Target, a PqqD family protein from a Candidatus Aenigmatarchaeota archaeon: MENEFLMKRPLKASSLKVIEYIGGLYATFDGERYWRLEKWAWEILKLCDGKKSVAEIARIIAEDVQMSFEETIKGLKPILEEFEKAGFIKYV

Starting design, an 86-residue minibinder: MELLRRLLRMMSPAMRRLFDRVLRAFRRNGPQAAIQRAAEPPPEEDPNAREVGADDEVADEDAGVNREMGFYIYVVLLEIYNLLNQ

Predicted starting complex, target first:
Amino acid sequence: MENEFLMKRPLKASSLKVIEYIGGLYATFDGERYWRLEKWAWEILKLCDGKKSVAEIARIIAEDVQMSFEETIKGLKPILEEFEKAGFIKYV
Amino acid sequence: MELLRRLLRMMSPAMRRLFDRVLRAFRRNGPQAAIQRAAEPPPEEDPNAREVGADDEVADEDAGVNREMGFYIYVVLLEIYNLLNQ
Repeated sequence: MENEFLMKRPLKASSLKVIEYIGGLYATFDGERYWRLEKWAWEILKLCDGKKSVAEIARIIAEDVQMSFEETIKGLKPILEEFEKAGFIKYV
Repeated sequence: MELLRRLLRMMSPAMRRLFDRVLRAFRRNGPQAAIQRAAEPPPEEDPNAREVGADDEVADEDAGVNREMGFYIYVVLLEIYNLLNQ
């Protein structure tokens, strides 16, 4: 539907530190403010390498979890929007 | 739906409880459940705390989604898709 979005290349911010504690994953830019990060969300964030387009990420996920591409894009888009709002990714 | 039903039949009780927690969180919060502001900072003195990053995971994760997490990603994406097409 949004062809421009599908061609964007999300990149995890290099300043974001993701730390594994016994209670789960946390993300921080400055060691003072933290977010709790779900492990499944971290798997998606790791795919955001500035080289793969949203479409390519969606195809990888769709194949691995056996969902259609359309279903995957619709689910992925709001997750990537939350990442962008928090500054975890930018599009390059 | 058949993949989800098959996976649910294969789950241990502990995994089923975790699955239910993830699903409830998404019904309450939607995609915001992926990342949430921590109300309390993580333990400062956890000796097992380690930073994870691209360097440690490049060789193992280049082929796709981690298999152990694929199930949870499937569940989350399906729930969002269903909510949007409601």

The site on the target comprised a helical face bearing Trp40, Ile44, Ile61 and Ile79, with acidic Glu43, Asp64 and Glu82, and adjoining strands that included Lys17 to Tyr21 and Trp35 to Leu37. All structures and outcomes were computed, and none was tested experimentally. Each variant was compared with the parent sequence, meaning the best design up to that point.

Leu77Pro, in helix 3 of the binder, was predicted to destabilize the complex. Neither this variant nor the starting design could be placed reliably on the target, so contacts offered no explanation, although proline may have disturbed the helix.

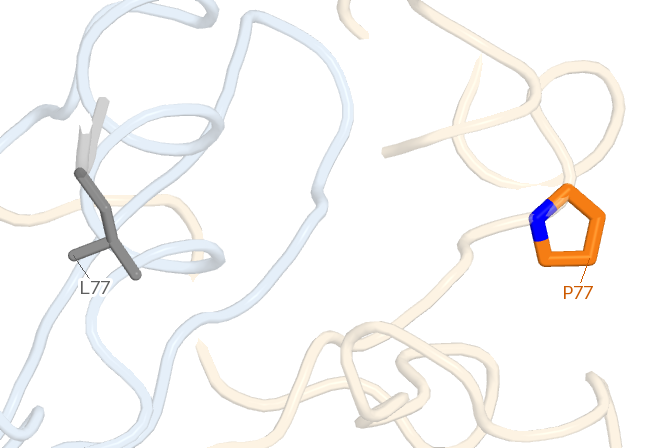
Leu77Pro, with the old binder laid onto the new pose, the old side chain gray and the new one orange; target residues, otherwise blue, were too distant to draw. Each close-up shows one of several predicted models, with close polar atoms joined by dashes; the description keeps to bonds found in a majority of the models.

The verdict on Gln32Glu, in a binder loop, was essentially unchanged predicted binding. The binding mode remained uncertain with either the amide or the acid, and the starting design was kept.

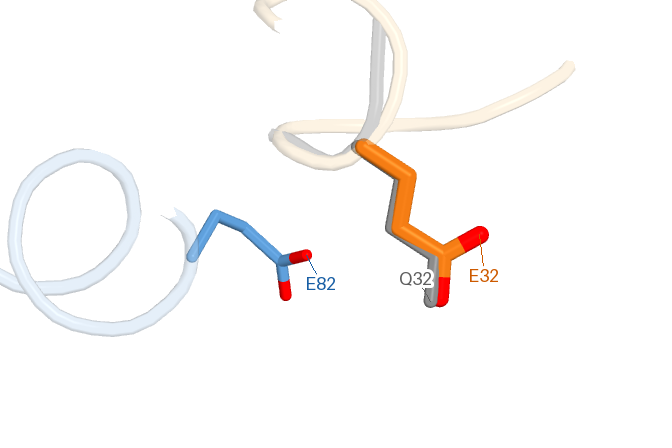
Gln32Glu with target Glu82.

With Met69His, in helix 3, the binder was predicted to bind far better, and this variant became the parent sequence. A credible pose emerged, yet His69 made no consistent contact with the target. The benefit may therefore have been indirect, perhaps arising through the binder's own conformation.

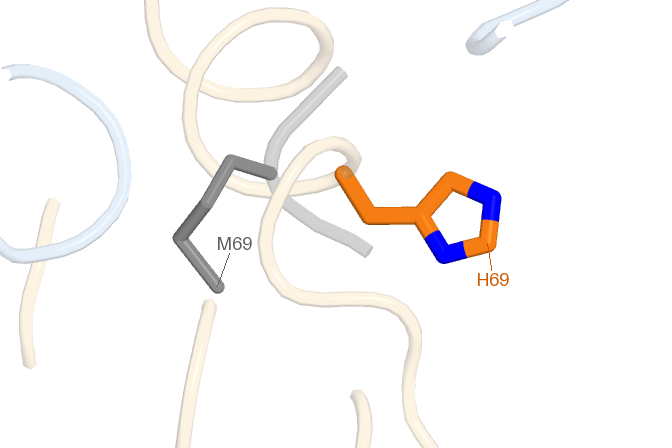
Met69His, with the old binder laid onto the new pose and no target residue near enough to draw.

Ile35Phe, in strand 1, greatly destabilized the modelled complex. Ile35 had packed against target Trp35, Leu37, Glu82, Phe83 and Phe88, with a hydrogen bond from its backbone to Glu82, whereas the variant had no reliable placement. This largely hydrophobic pocket probably could not accommodate the larger, rigid ring.

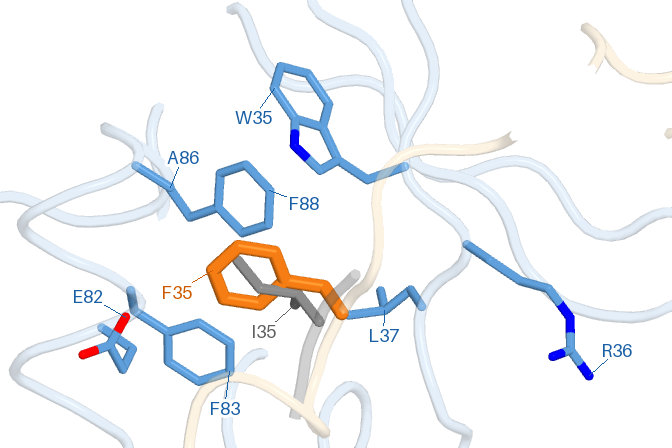
Ile35Phe with target Trp35, Leu37, Glu82, Phe83 and Phe88.

For the loop replacement Ala39Pro, the verdict was little change in predicted binding. Ala39 had no persistent target contact, and proline only grazed target Arg36. Binder Tyr74 gained packing with target Pro78 while binder Ile35 lost it with target Trp35, possibly an even trade. The replacement was not retained.

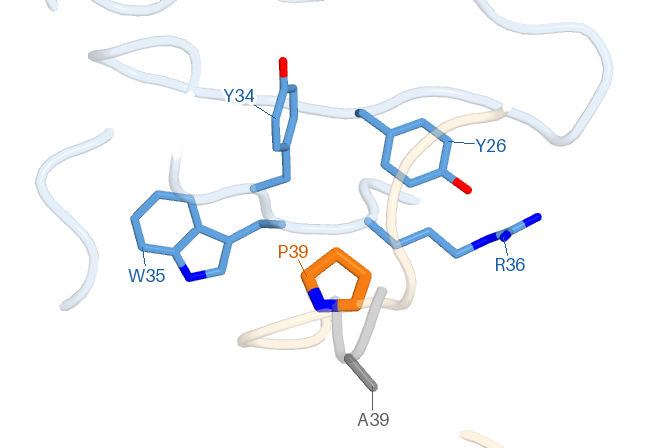
Ala39Pro with target Tyr26, Tyr34, Trp35 and Arg36.

When Tyr74Pro was made in helix 3, the binder was expected to bind far worse. Tyr74 had rested against target Trp40, Gly75 and Ile79, and with proline the pose became uncertain. Both the loss of aromatic packing and distortion of the helix could have contributed.

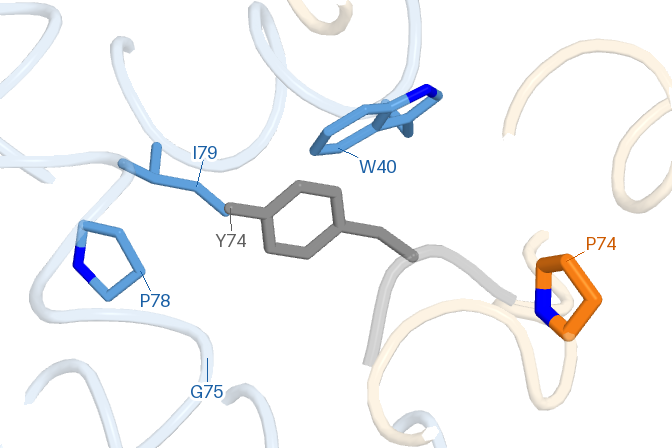
Tyr74Pro laid onto the parent pose, with target Trp40, Gly75, Pro78 and Ile79.

The computed outcome of Ile35Thr was a strongly destabilized complex, with no well-defined pose. Threonine kept the branched shape of isoleucine but offered less bulk and a polar hydroxyl to the pocket around target Leu37, Phe83 and Phe88. Taken with Ile35Phe, this suggested that the pocket required both nonpolar character and a close fit.

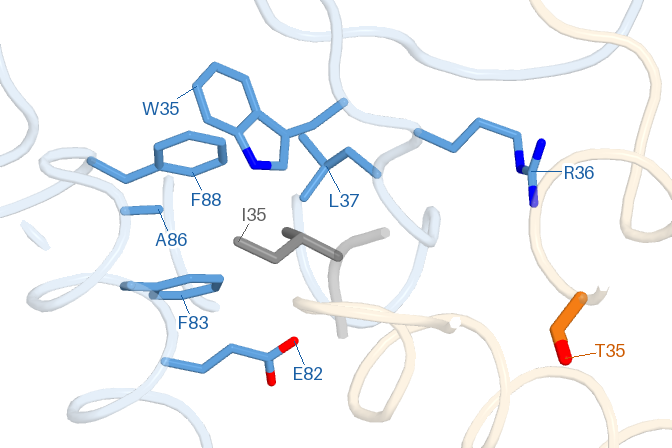
Ile35Thr laid onto the parent pose, with target Trp35, Leu37, Glu82, Phe83 and Phe88.

The verdict on Ala54Asp was about the same predicted binding, and alanine was kept. This loop residue exchanged packing against target Lys46 for a salt bridge with target Lys12. Surface ion pairs often barely repay the cost of shedding water, which may have been the case here.

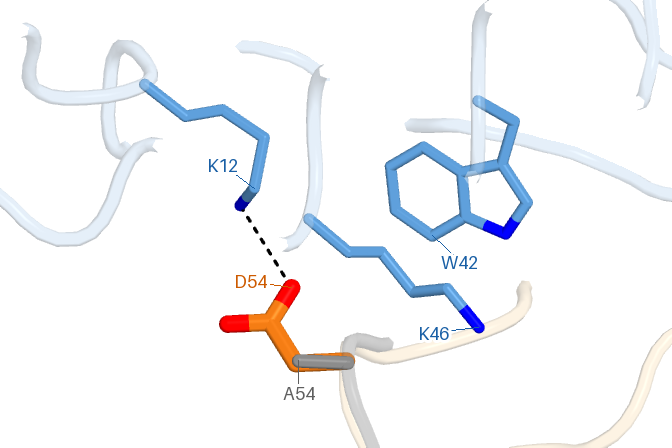
Ala54Asp with target Lys12, Trp42 and Lys46.

With Pro42Phe, also in a loop, the binder was predicted to bind about equally well. Phenylalanine preserved the contacts of proline with target Tyr21, Tyr26 and Tyr34 and also reached Ile19. Binder Gln36 and Asp46 gained hydrogen bonds to target Glu38 and Tyr21, respectively, and binder Asn48 met the same tyrosine, but binder Ala38 lost contact with target Tyr26. Proline apparently covered this aromatic patch adequately, and it was kept.

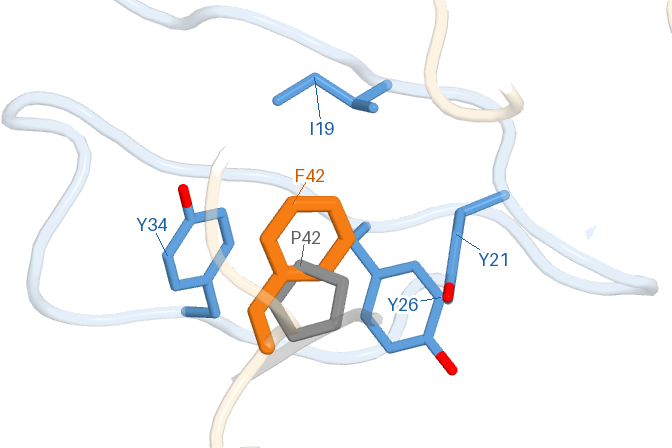
Pro42Phe with target Ile19, Tyr21, Tyr26 and Tyr34.

Phe71Asp, in helix 3, was predicted to destabilize the complex severely. Phe71 had sat among target Trp40, Ile44, Ile61, Met67, Thr72, Gly75 and Ile79, and the variant could not be positioned with confidence. A short, charged side chain would probably leave this hydrophobic pocket unfilled and be costly to bury.

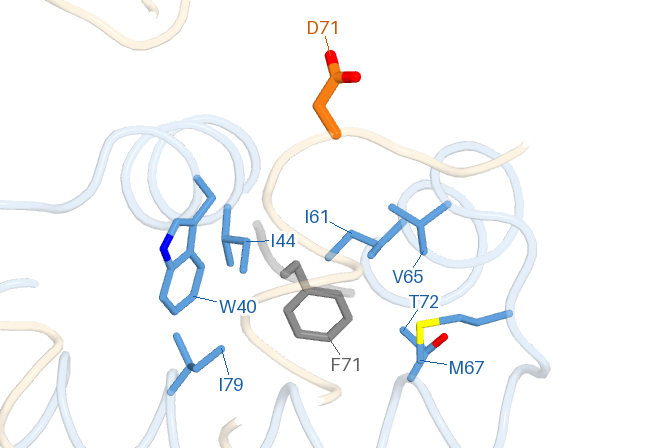
Phe71Asp laid onto the parent pose, with target Trp40, Ile44, Ile61, Met67 and Ile79.

For Ala34Arg, in the loop before strand 1, the verdict was reduced predicted binding. Ala34 had touched target Trp40 and formed hydrogen bonds from its backbone to target Glu82 and the backbone of target Glu38. Arginine packed against target Trp40, Ile79 and Glu82 and hydrogen-bonded to the Pro78 backbone, but the original hydrogen bonds disappeared. Binder Ile35 also lost target Trp35 and Leu37, and binder Arg37 lost target Trp35, although binder Asp46 gained a hydrogen bond to target Tyr21. The long side chain seemingly pulled the adjacent strand out of place.

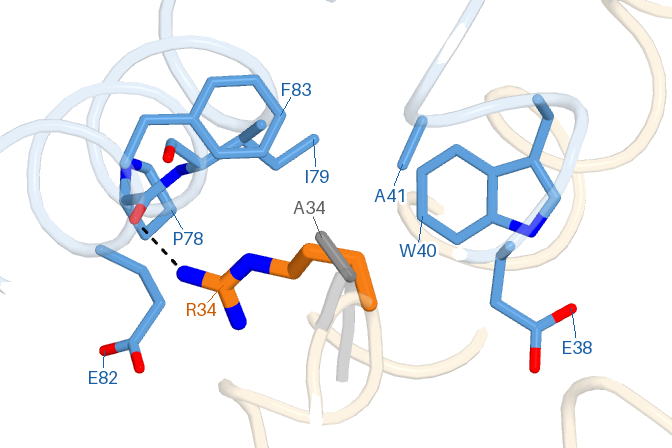
Ala34Arg with target Glu38, Trp40, Pro78, Ile79 and Glu82.

When Glu51Trp was made in strand 2, the binder was expected to bind much more weakly. Glu51 had lain against target Lys17, and no dependable pose was found with tryptophan. A bulky ring may have suited the lysine's surroundings poorly, but that contact alone hardly explained so large a loss.

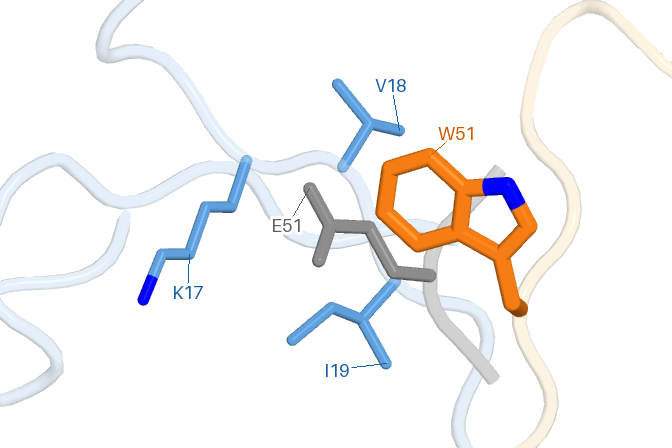
Glu51Trp with target Lys17, Val18 and Ile19.

Glu68Phe, in the loop before helix 3, was predicted to stabilize the complex and was carried into the parent sequence. Glu68 had contacted target Asp64 and Val65, placing like charges close together. Phenylalanine removed that pairing and packed against target Glu43, Ile44, Leu47, Ile61 and Asp64. Target Asp64 also gained a hydrogen bond from binder Asn66 and a salt bridge with binder Arg67, while binder Tyr74 reached target Pro78. Relief of repulsion and added hydrophobic burial probably both helped.

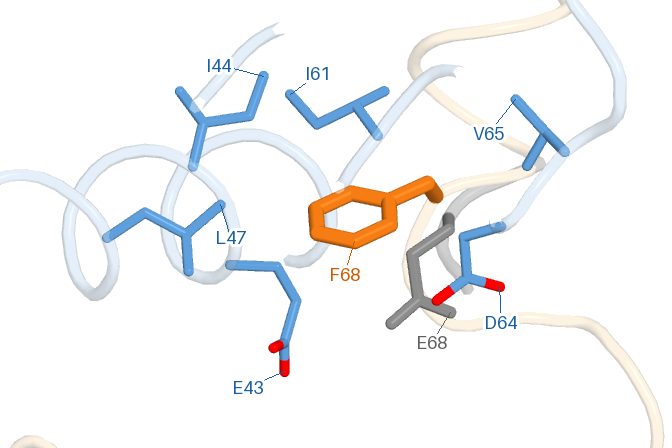
Glu68Phe with target Glu43, Ile44, Leu47, Ile61, Asp64 and Val65.

The verdict on Phe71Arg was sharply reduced predicted binding. In the new parent sequence, Phe71 occupied the same pocket and also touched target Leu76, whereas arginine left the pose unresolved. Since aspartate had fared similarly, the pocket appeared to reject charge of either sign, despite the acidic target residues nearby.

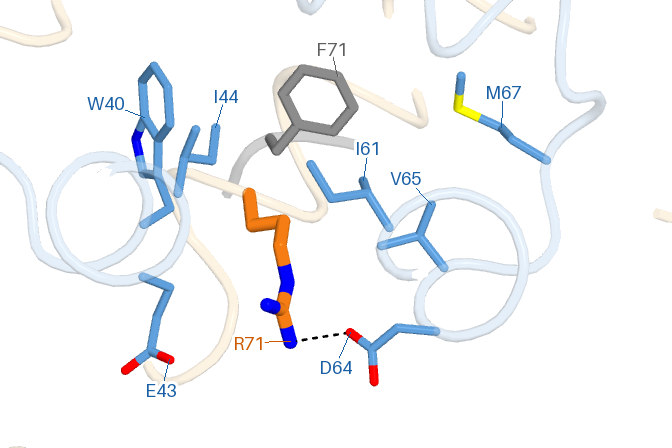
Phe71Arg with target Trp40, Glu43, Ile44, Ile61, Asp64 and Met67.

With Val22Trp, in helix 2, the binder was predicted to bind far worse. Valine had only brushed target Trp40, while tryptophan packed against both Trp40 and Glu38. However, binder Ala34 lost its backbone hydrogen bond with target Glu38, and binder Ile35 lost target Trp35 and Leu37. As with Ala34Arg, added bulk seemed to gain local contact by unseating strand 1.

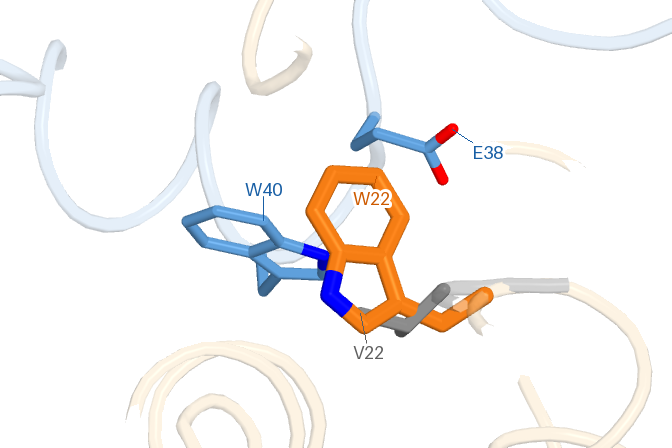
Val22Trp with target Glu38 and Trp40.

Arg6Asn, in helix 1, left the predicted stability of the complex about unchanged and was not adopted. Arg6 had hydrogen-bonded to the backbones of target Val65 and Gln66 and leaned on Gln66, whereas asparagine made no lasting contact. Binder Asn66 and His69 newly packed against target Val65, which may have compensated.

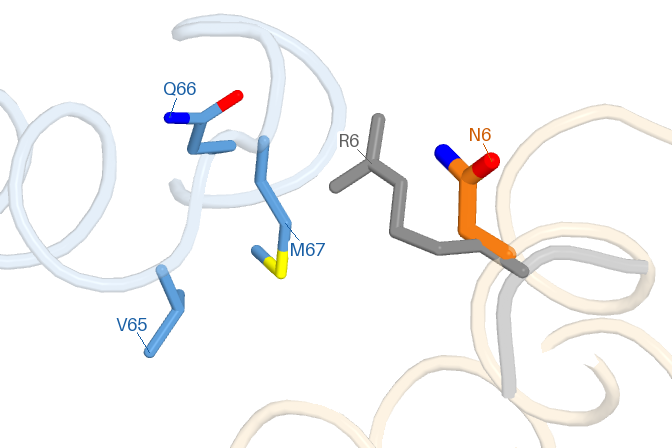
Arg6Asn with target Val65, Gln66 and Met67.

The best design overall was Glu68Phe+Met69His, with a confidently modelled interface and far better predicted binding than the start: MELLRRLLRMMSPAMRRLFDRVLRAFRRNGPQAAIQRAAEPPPEEDPNAREVGADDEVADEDAGVNRFHGFYIYVVLLEIYNLLNQ

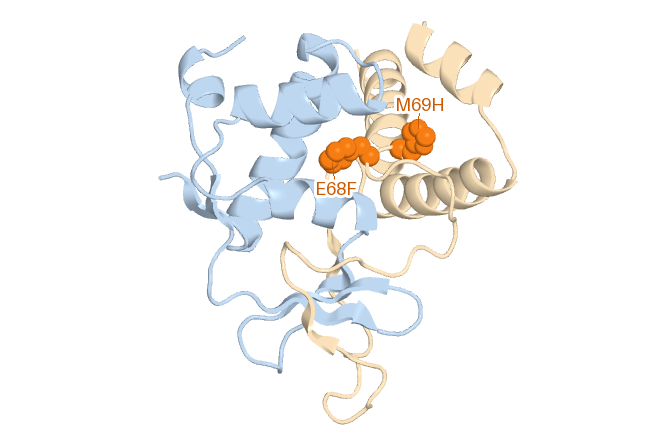
The final complex, with the target pale blue, the binder pale orange and the side chains that differ from the start as orange spheres.

The predictions favored a binder that filled the target's hydrophobic pockets with well-fitted nonpolar side chains: isoleucine at binder position 35 and aromatic residues at 68, 71 and 74, with no acid at 68 facing target Asp64. Histidine was preferred to methionine at 69, for reasons the contacts did not reveal. Backbone hydrogen bonds joined binder Ala34, Gln36 and Ala38 to target Glu38, Arg36 and Tyr34, and binder Arg50 and Val52 to target Glu20 and Val18. Small residues at binder positions 22 and 34 appeared to keep strand 1 seated, while positions 6, 39, 42 and 54 tolerated the replacements tried. The predictions disfavored proline in helix 3, charge at 71, a larger or more polar residue at 35, tryptophan at 51, and added bulk that won new contacts at the expense of backbone pairing.